The target is a BolA family transcriptional regulator from Pseudomonadota.

Target sequence: MSTPVIADMRSALESALAPRSLEIIDDSARHVGHTGARGGGHFRVTLVAEAFRGRSQLERHRLVYAALAPLMSGAVHAVNIIARAPDESV

Starting nanobody, numbered sequentially along the chain: DVQLVESGGGLVQPGGSLRLSCAASESISSTKGMAWYRQGPGEQRELVAVIINTSFTMYADSVKGRFTISRDNAKNMVYLLMSNLRPEDTAVYYCNRIGREPWGQGTQVTVSS

Predicted starting complex, target first:
């Protein structure tokens, strides 16, 4: 079971990037203090996708932010992105 | 299963232009990420262009400034406008949802003098 925000993030990322794996963790509890309690949450997104093959980390982050853009104006305050291509070992 | 059919390939001289088309068997309005890939003789398939949502685009370095990806969700179409074509652009071009299998038949583009 996921929060409504995580479900929305998962749907957006799956639709835009078709990741082979996708993990979204709500990390908001570690960032309480400034605006976290009032604003959108802090999330850690780990994904593997073919779209990242041959792309720099900057390009990969731009793809993820493009997919999440509608959510970044409200429910999503900050995202920590770990983006790998399928040929990259863990 | 969504079927994607590529068309518009052909033989063209260096410096020429082609527009590739990708027709979907059902609505693609809910599919936010579409891409063109290509595979040259003896080469691995490579991502050429991506369109996410209505307006975000990203291109392989080898085609930046020469190729334009676009989509028309009302017609269930994705396009690749290729200009200033070079012999190294010779490949079979594939349209797909980003990262999805299986691949279609593709459309052959041959750039030769």
């Amino acid at each position: 079971m996921s929060t409504p925000v995580i479900a929305d993030m998962r749907s957006a990322l799956e639709s835009a990037l078709a990741p082979r794996s996708l993990e979204i963790i709500d990390d908001s509890a570690r960032h309480v203090g400034h605006t976290g309690a009032r604003g959108g949450g802090h999330f850690r997104v780990t994904l593997v996708a073919e779209a990242f093959r041959g792309r720099s980390q900057l390009e990969r982050h731009r793809l993820v932010y493009a997919a999440l853009a509608p959510l970044m104006s409200g429910a999503v305050h900050a995202v920590n992105i770990i983006a790998r291509a399928p040929d990259e070992s863990v | 299963d969504v079927q994607l059919v590529e068309s518009g390939g052909g033989l063209v001289q260096p410096g020429g232009s082609l527009r590739l088309s990708c027709a979907a068997s059902e609505s693609i309005s809910s599919t936010k990420g579409m891409a063109w890939y290509r595979q040259g003789p003896g080469e691995q398939r490579e991502l050429v262009a991506v369109i996410i949502n209505t307006s975000f685009t990203m291109y392989a370095d080898s085609v930046k400034g020469r190729f334009t990806i676009s989509r028309d969700n009302a017609k269930n179409m994705v396009y690749l406008l290729m200009s200033n074509l070079r012999p190294e652009d010779t490949a079979v071009y594939y349209c797909n949802r980003i990262g999805r299998e299986p691949w279609g038949q593709g459309t052959q583009v041959t750039v030769s003098s």

All structures and binding effects described here are computed, not measured.

The first step is Thr31→Ile, in the binder's CDR1. What does replacing a hydroxyl with hydrocarbon do?

Result: Predicted affinity is essentially unchanged, so the starting design remains the current lead. Thr31 only grazes target Ser15, and isoleucine finds no lasting partner. Binder Arg100 also loses its contact with target Ala18, at no evident net cost.

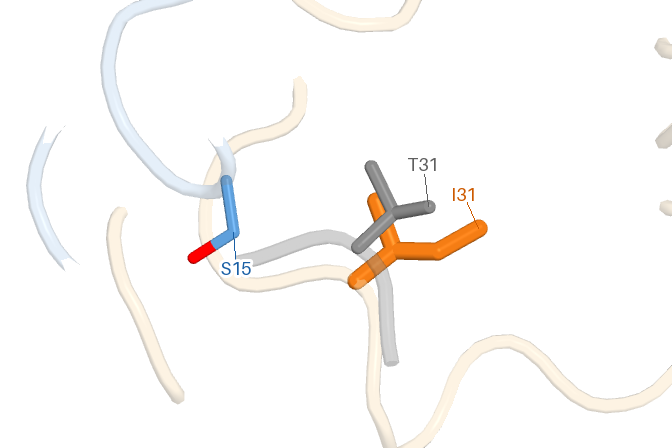
Thr31→Ile near target Ser15, with the old side chain in gray, the new one in orange and target residues in blue. Dashes in these pictures mark polar contacts in a single prediction; the text counts only contacts that most of the models share.

How does Gly33→Lys, which adds a long, positive side chain to CDR1, fare?

Result: Predicted affinity falls sharply, and the edit is dropped. The backbone of Gly33 hydrogen-bonds to that of target Ser15, whereas the lysine variant cannot be placed reliably. Such a close approach may leave little room for a side chain.

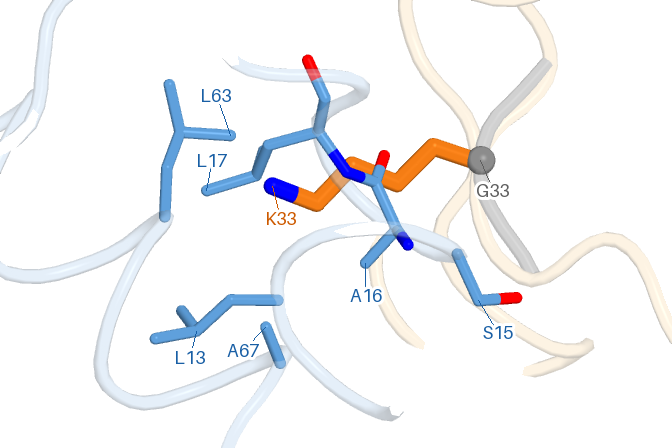
Gly33→Lys laid onto the earlier pose, with target Leu13, Ser15, Ala16, Leu17, Leu63 and Ala67.

In CDR2, what follows when Phe56→Ser trades an aromatic ring for a small polar group?

Result: The variant underperforms in silico, so phenylalanine stays. Its ring rests against target Arg62, Leu63 and Ala66, a helical patch that serine is probably too small to cover. No dependable binding mode emerges for the variant.

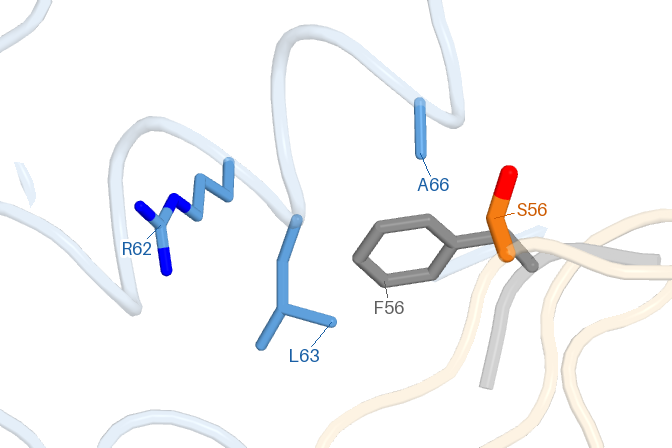
Phe56→Ser beside target Arg62, Leu63 and Ala66.

What about placing a ring in CDR1, with Gly33→Phe?

Result: This edit is expected to reduce affinity greatly and is discarded. The complex becomes uncertain, plausibly because the ring's bulk keeps the binder's backbone away from target Ser15.

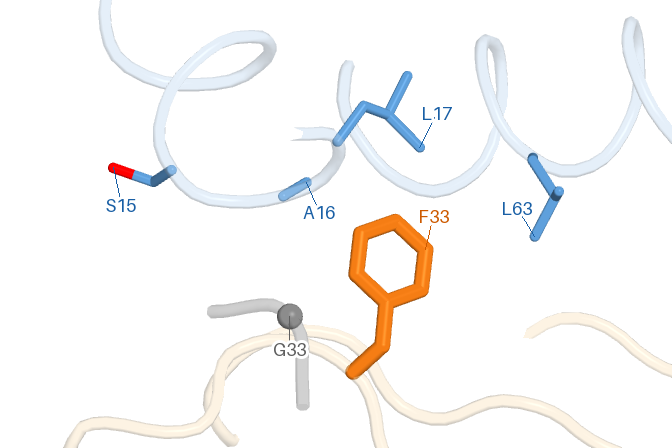
Gly33→Phe with target Ser15, Ala16, Leu17 and Leu63.

Phe56→Glu brings a negative charge to CDR2. Which way does the prediction move?

Result: Predicted affinity falls, and the current lead stands. Glutamate could in principle pair with target Arg62, but no convincing pose supports this. It is probably a poor substitute for a ring against nonpolar target Leu63 and Ala66.

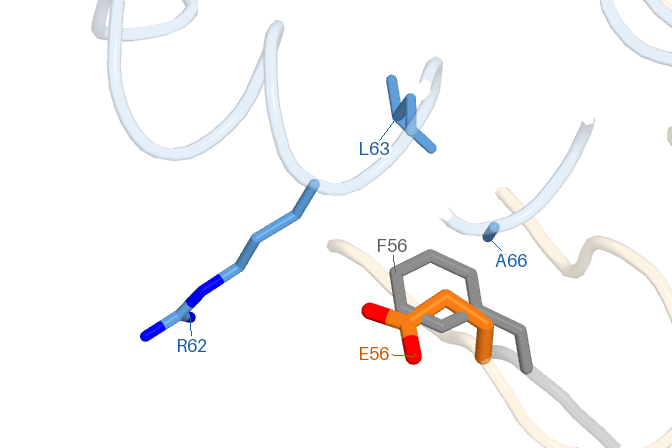
Phe56→Glu beside target Arg62, Leu63 and Ala66.

How does CDR1 respond to a branched, nonpolar side chain, with Gly33→Leu?

Result: Leucine underperforms by a wide margin in silico and is set aside. Although target Ala16 and Leu17 offer nonpolar surface nearby, the variant has no well-defined placement. Glycine's backbone hydrogen bond may matter more than any packing on offer.

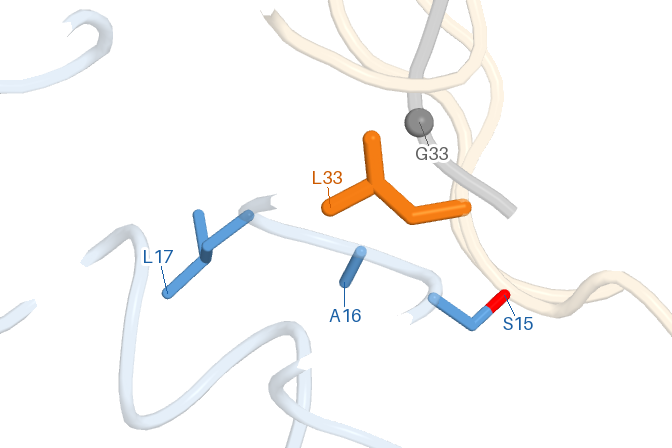
Gly33→Leu with target Ser15, Ala16 and Leu17.

What happens when Met58→Trp enlarges a hydrophobic residue in CDR2?

Result: Predicted affinity falls steeply, so methionine is kept. Its flexible chain lies against target Glu59 and Leu63. With tryptophan the binding geometry is unresolved, suggesting that a broad, rigid indole cannot fit the same space.

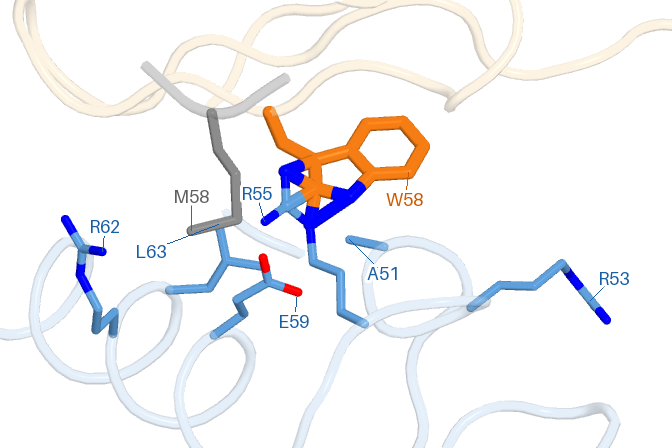
Met58→Trp among target Ala51, Arg53, Arg55, Glu59, Arg62 and Leu63.

Gly99→Pro restricts the backbone of CDR3. What would you expect?

Result: A large loss of affinity is predicted, and the edit is rejected. Gly99 has no persistent contact with the target, yet the proline variant cannot be positioned with confidence. Proline may reshape the loop, disturbing binder Ile98 where it meets target Leu17 and Ala51.

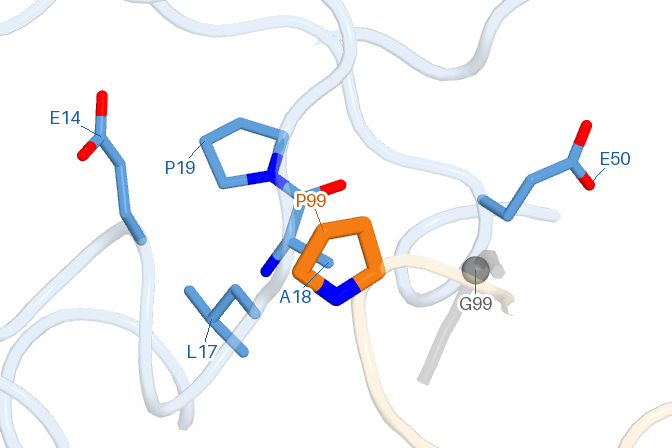
Gly99→Pro laid onto the earlier pose, with target Glu14, Leu17, Ala18, Pro19 and Glu50.

What does an acidic residue do in CDR1, with Gly33→Glu?

Result: Predicted affinity falls far below that of the current lead, which keeps its glycine. No reliable pose replaces the one hydrogen-bonded to target Ser15. Since lysine behaves similarly, crowding is a likelier cause than the sign of the charge.

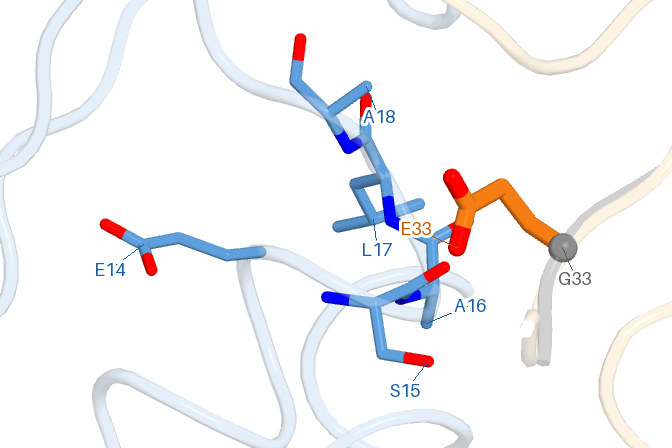
Gly33→Glu laid onto the earlier pose, with target Glu14, Ser15, Ala16, Leu17 and Ala18.

And how does the shorter, neutral amide of Gly33→Asn compare with glycine?

Result: It underperforms in silico, though less severely than the earlier replacements, and is not kept. Its placement is again uncertain. A compact polar group may be less disruptive while still hindering the approach to target Ser15.

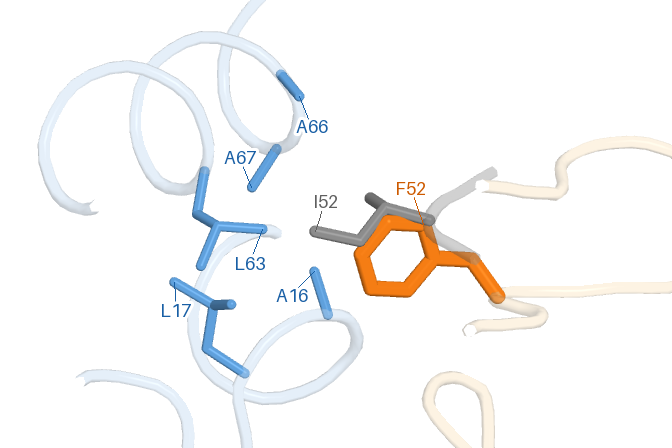
Gly33→Asn with target Ser15 and Ala16.

In CDR2, Ile52→Phe exchanges a branched side chain for an aromatic one. What is the effect?

Result: The edit is expected to reduce affinity substantially, so isoleucine remains. Ile52 sits against target Ala66, and the variant yields no trustworthy complex. The larger ring may not fit so close to the helix.

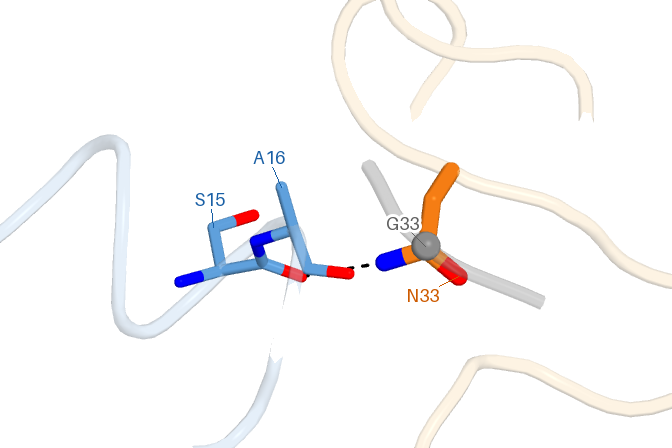
Ile52→Phe with target Ala16, Leu17, Leu63, Ala66 and Ala67.

What comes of Tyr59→Asp, which puts a short acid in place of a CDR2 ring?

Result: Predicted affinity rises, and this variant becomes the current lead. Tyr59 makes a backbone hydrogen bond to target Arg55, whereas Asp59 only brushes that residue. Binder Ile98 also loses contact with target Ala51, as does binder Arg100 with target Ala18. These changes do not explain the gain, although longer-range attraction between aspartate and arginine might contribute.

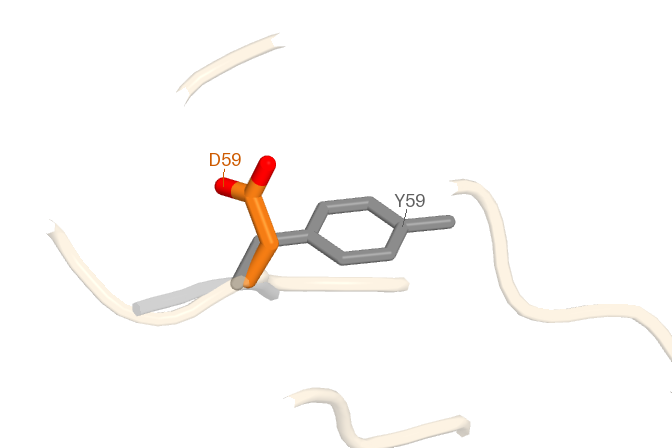
Tyr59→Asp, with no target residue close enough to be drawn.

What if Asp59→Lys now reverses that charge?

Result: Lysine underperforms in silico, so aspartate is carried forward. The faint contact with target Arg55 becomes a backbone hydrogen bond again, so that bond alone does not decide the outcome. Repulsion from the arginine would fit the predicted preference for aspartate over both tyrosine and lysine.

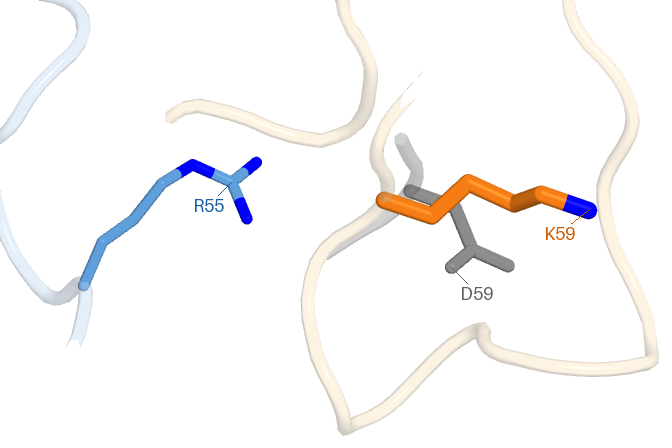
Asp59→Lys beside target Arg55.

With Asp59 next door in the binder, how does Met58→Trp fare?

Result: Predicted affinity again falls sharply, and methionine stays. In the current lead it nestles among target Arg55, Glu59, Arg62 and Leu63, while the tryptophan variant has no credible pose. The same outcome in both backgrounds points to a problem of local fit.

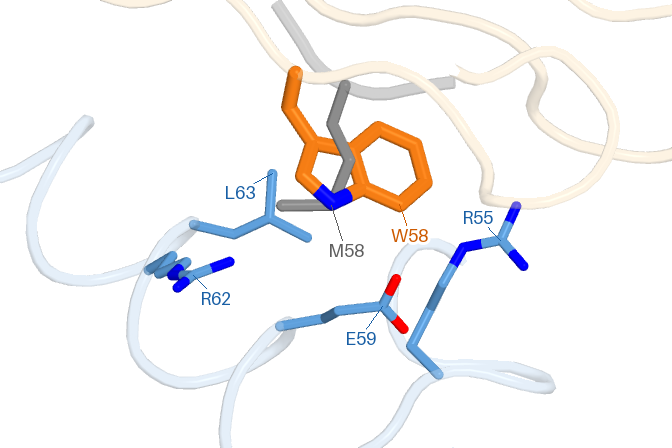
Met58→Trp among target Arg55, Glu59, Arg62 and Leu63.

The next step, Asn53→Tyr, replaces a CDR2 amide with a phenol ring. Does it help or hurt?

Result: The edit is expected to enhance affinity and joins Asp59 in the current lead. Asn53 hydrogen-bonds to the backbone of target Ala66. Tyr53 bonds instead to the backbone of target Ala67 and lies against both Ala67 and Pro70. The gain plausibly comes from keeping a polar anchor while covering more nonpolar surface.

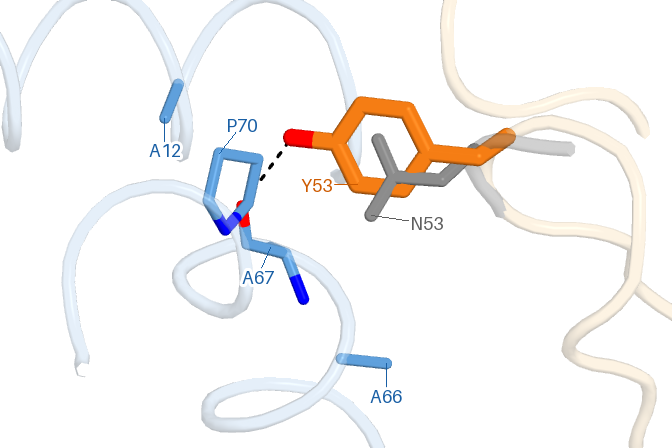
Asn53→Tyr with target Ala12, Ala66, Ala67 and Pro70.

What does Ser30→Ile do by making a CDR1 position larger and nonpolar?

Result: This variant outperforms the current lead in silico and takes its place. Neither serine nor isoleucine touches the target consistently, so direct contacts do not account for the gain. An effect on the loop's shape is one possibility.

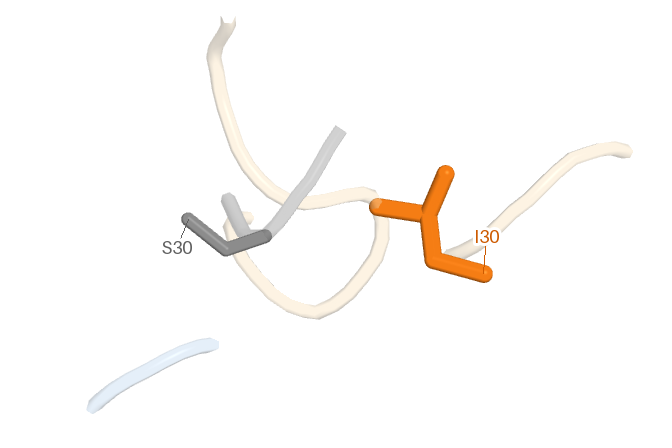
Ser30→Ile with the old binder laid onto the new pose and no target residue close enough to be drawn.

How does Phe56→Ile, which keeps this CDR2 position hydrophobic but removes its ring, turn out?

Result: Predicted affinity falls a long way, and phenylalanine is retained. Phe56 spans target Arg62, Leu63 and Ala66, while isoleucine reaches only Ala66. Taken with serine and glutamate, this suggests that the patch needs the ring's breadth, and that hydrophobicity alone is not enough.

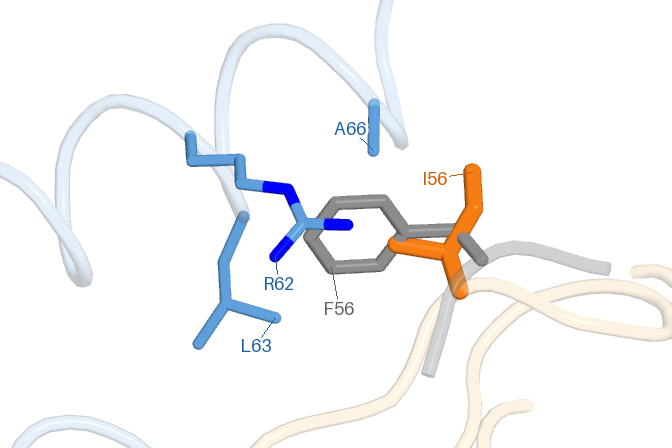
Phe56→Ile beside target Arg62, Leu63 and Ala66.

The best design overall carries Ser30→Ile + Asn53→Tyr + Tyr59→Asp. It far outperforms the starting nanobody in silico, and its interface is predicted with moderate confidence.

Final sequence: DVQLVESGGGLVQPGGSLRLSCAASESISITKGMAWYRQGPGEQRELVAVIIYTSFTMDADSVKGRFTISRDNAKNMVYLLMSNLRPEDTAVYYCNRIGREPWGQGTQVTVSS

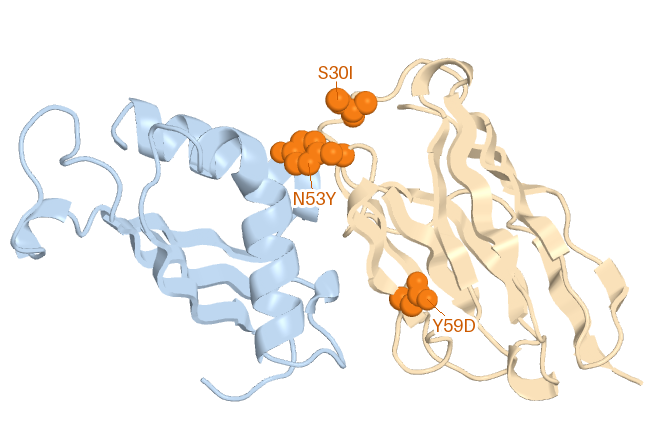
The final complex, with the target in pale blue, the binder in pale orange and side chains that differ from the start as orange spheres.

Against this target, the predictions favor a binder whose CDR2 fits closely along the surface from target Arg55 to Pro70. On the binder, that means a branched Ile52, an aromatic Phe56, a flexible Met58, and a Tyr53 that both packs and hydrogen-bonds. Aspartate is preferred at binder position 59, where the final model again shows a backbone hydrogen bond to target Arg55.

In CDR1, the predictions favor glycine at position 33, bonded backbone to backbone with target Ser15, and isoleucine at position 30, for reasons the contacts leave open. In the final model, binder Thr31 adds a backbone bond to target Ala16. Binder Leu47 meets target Ala51, binder Ile98 rests on target Leu17, and binder Lys64 forms a salt bridge with target Glu59, despite the like charge of binder Asp61 nearby. No step varies these framework residues or Ile98, so their preferences are unknown.

The binder edits that the predictions argue against are adding a side chain at 33, placing bulky rings at 52 or 58, removing the ring at 56, putting a positive charge at 59 and introducing proline at 99.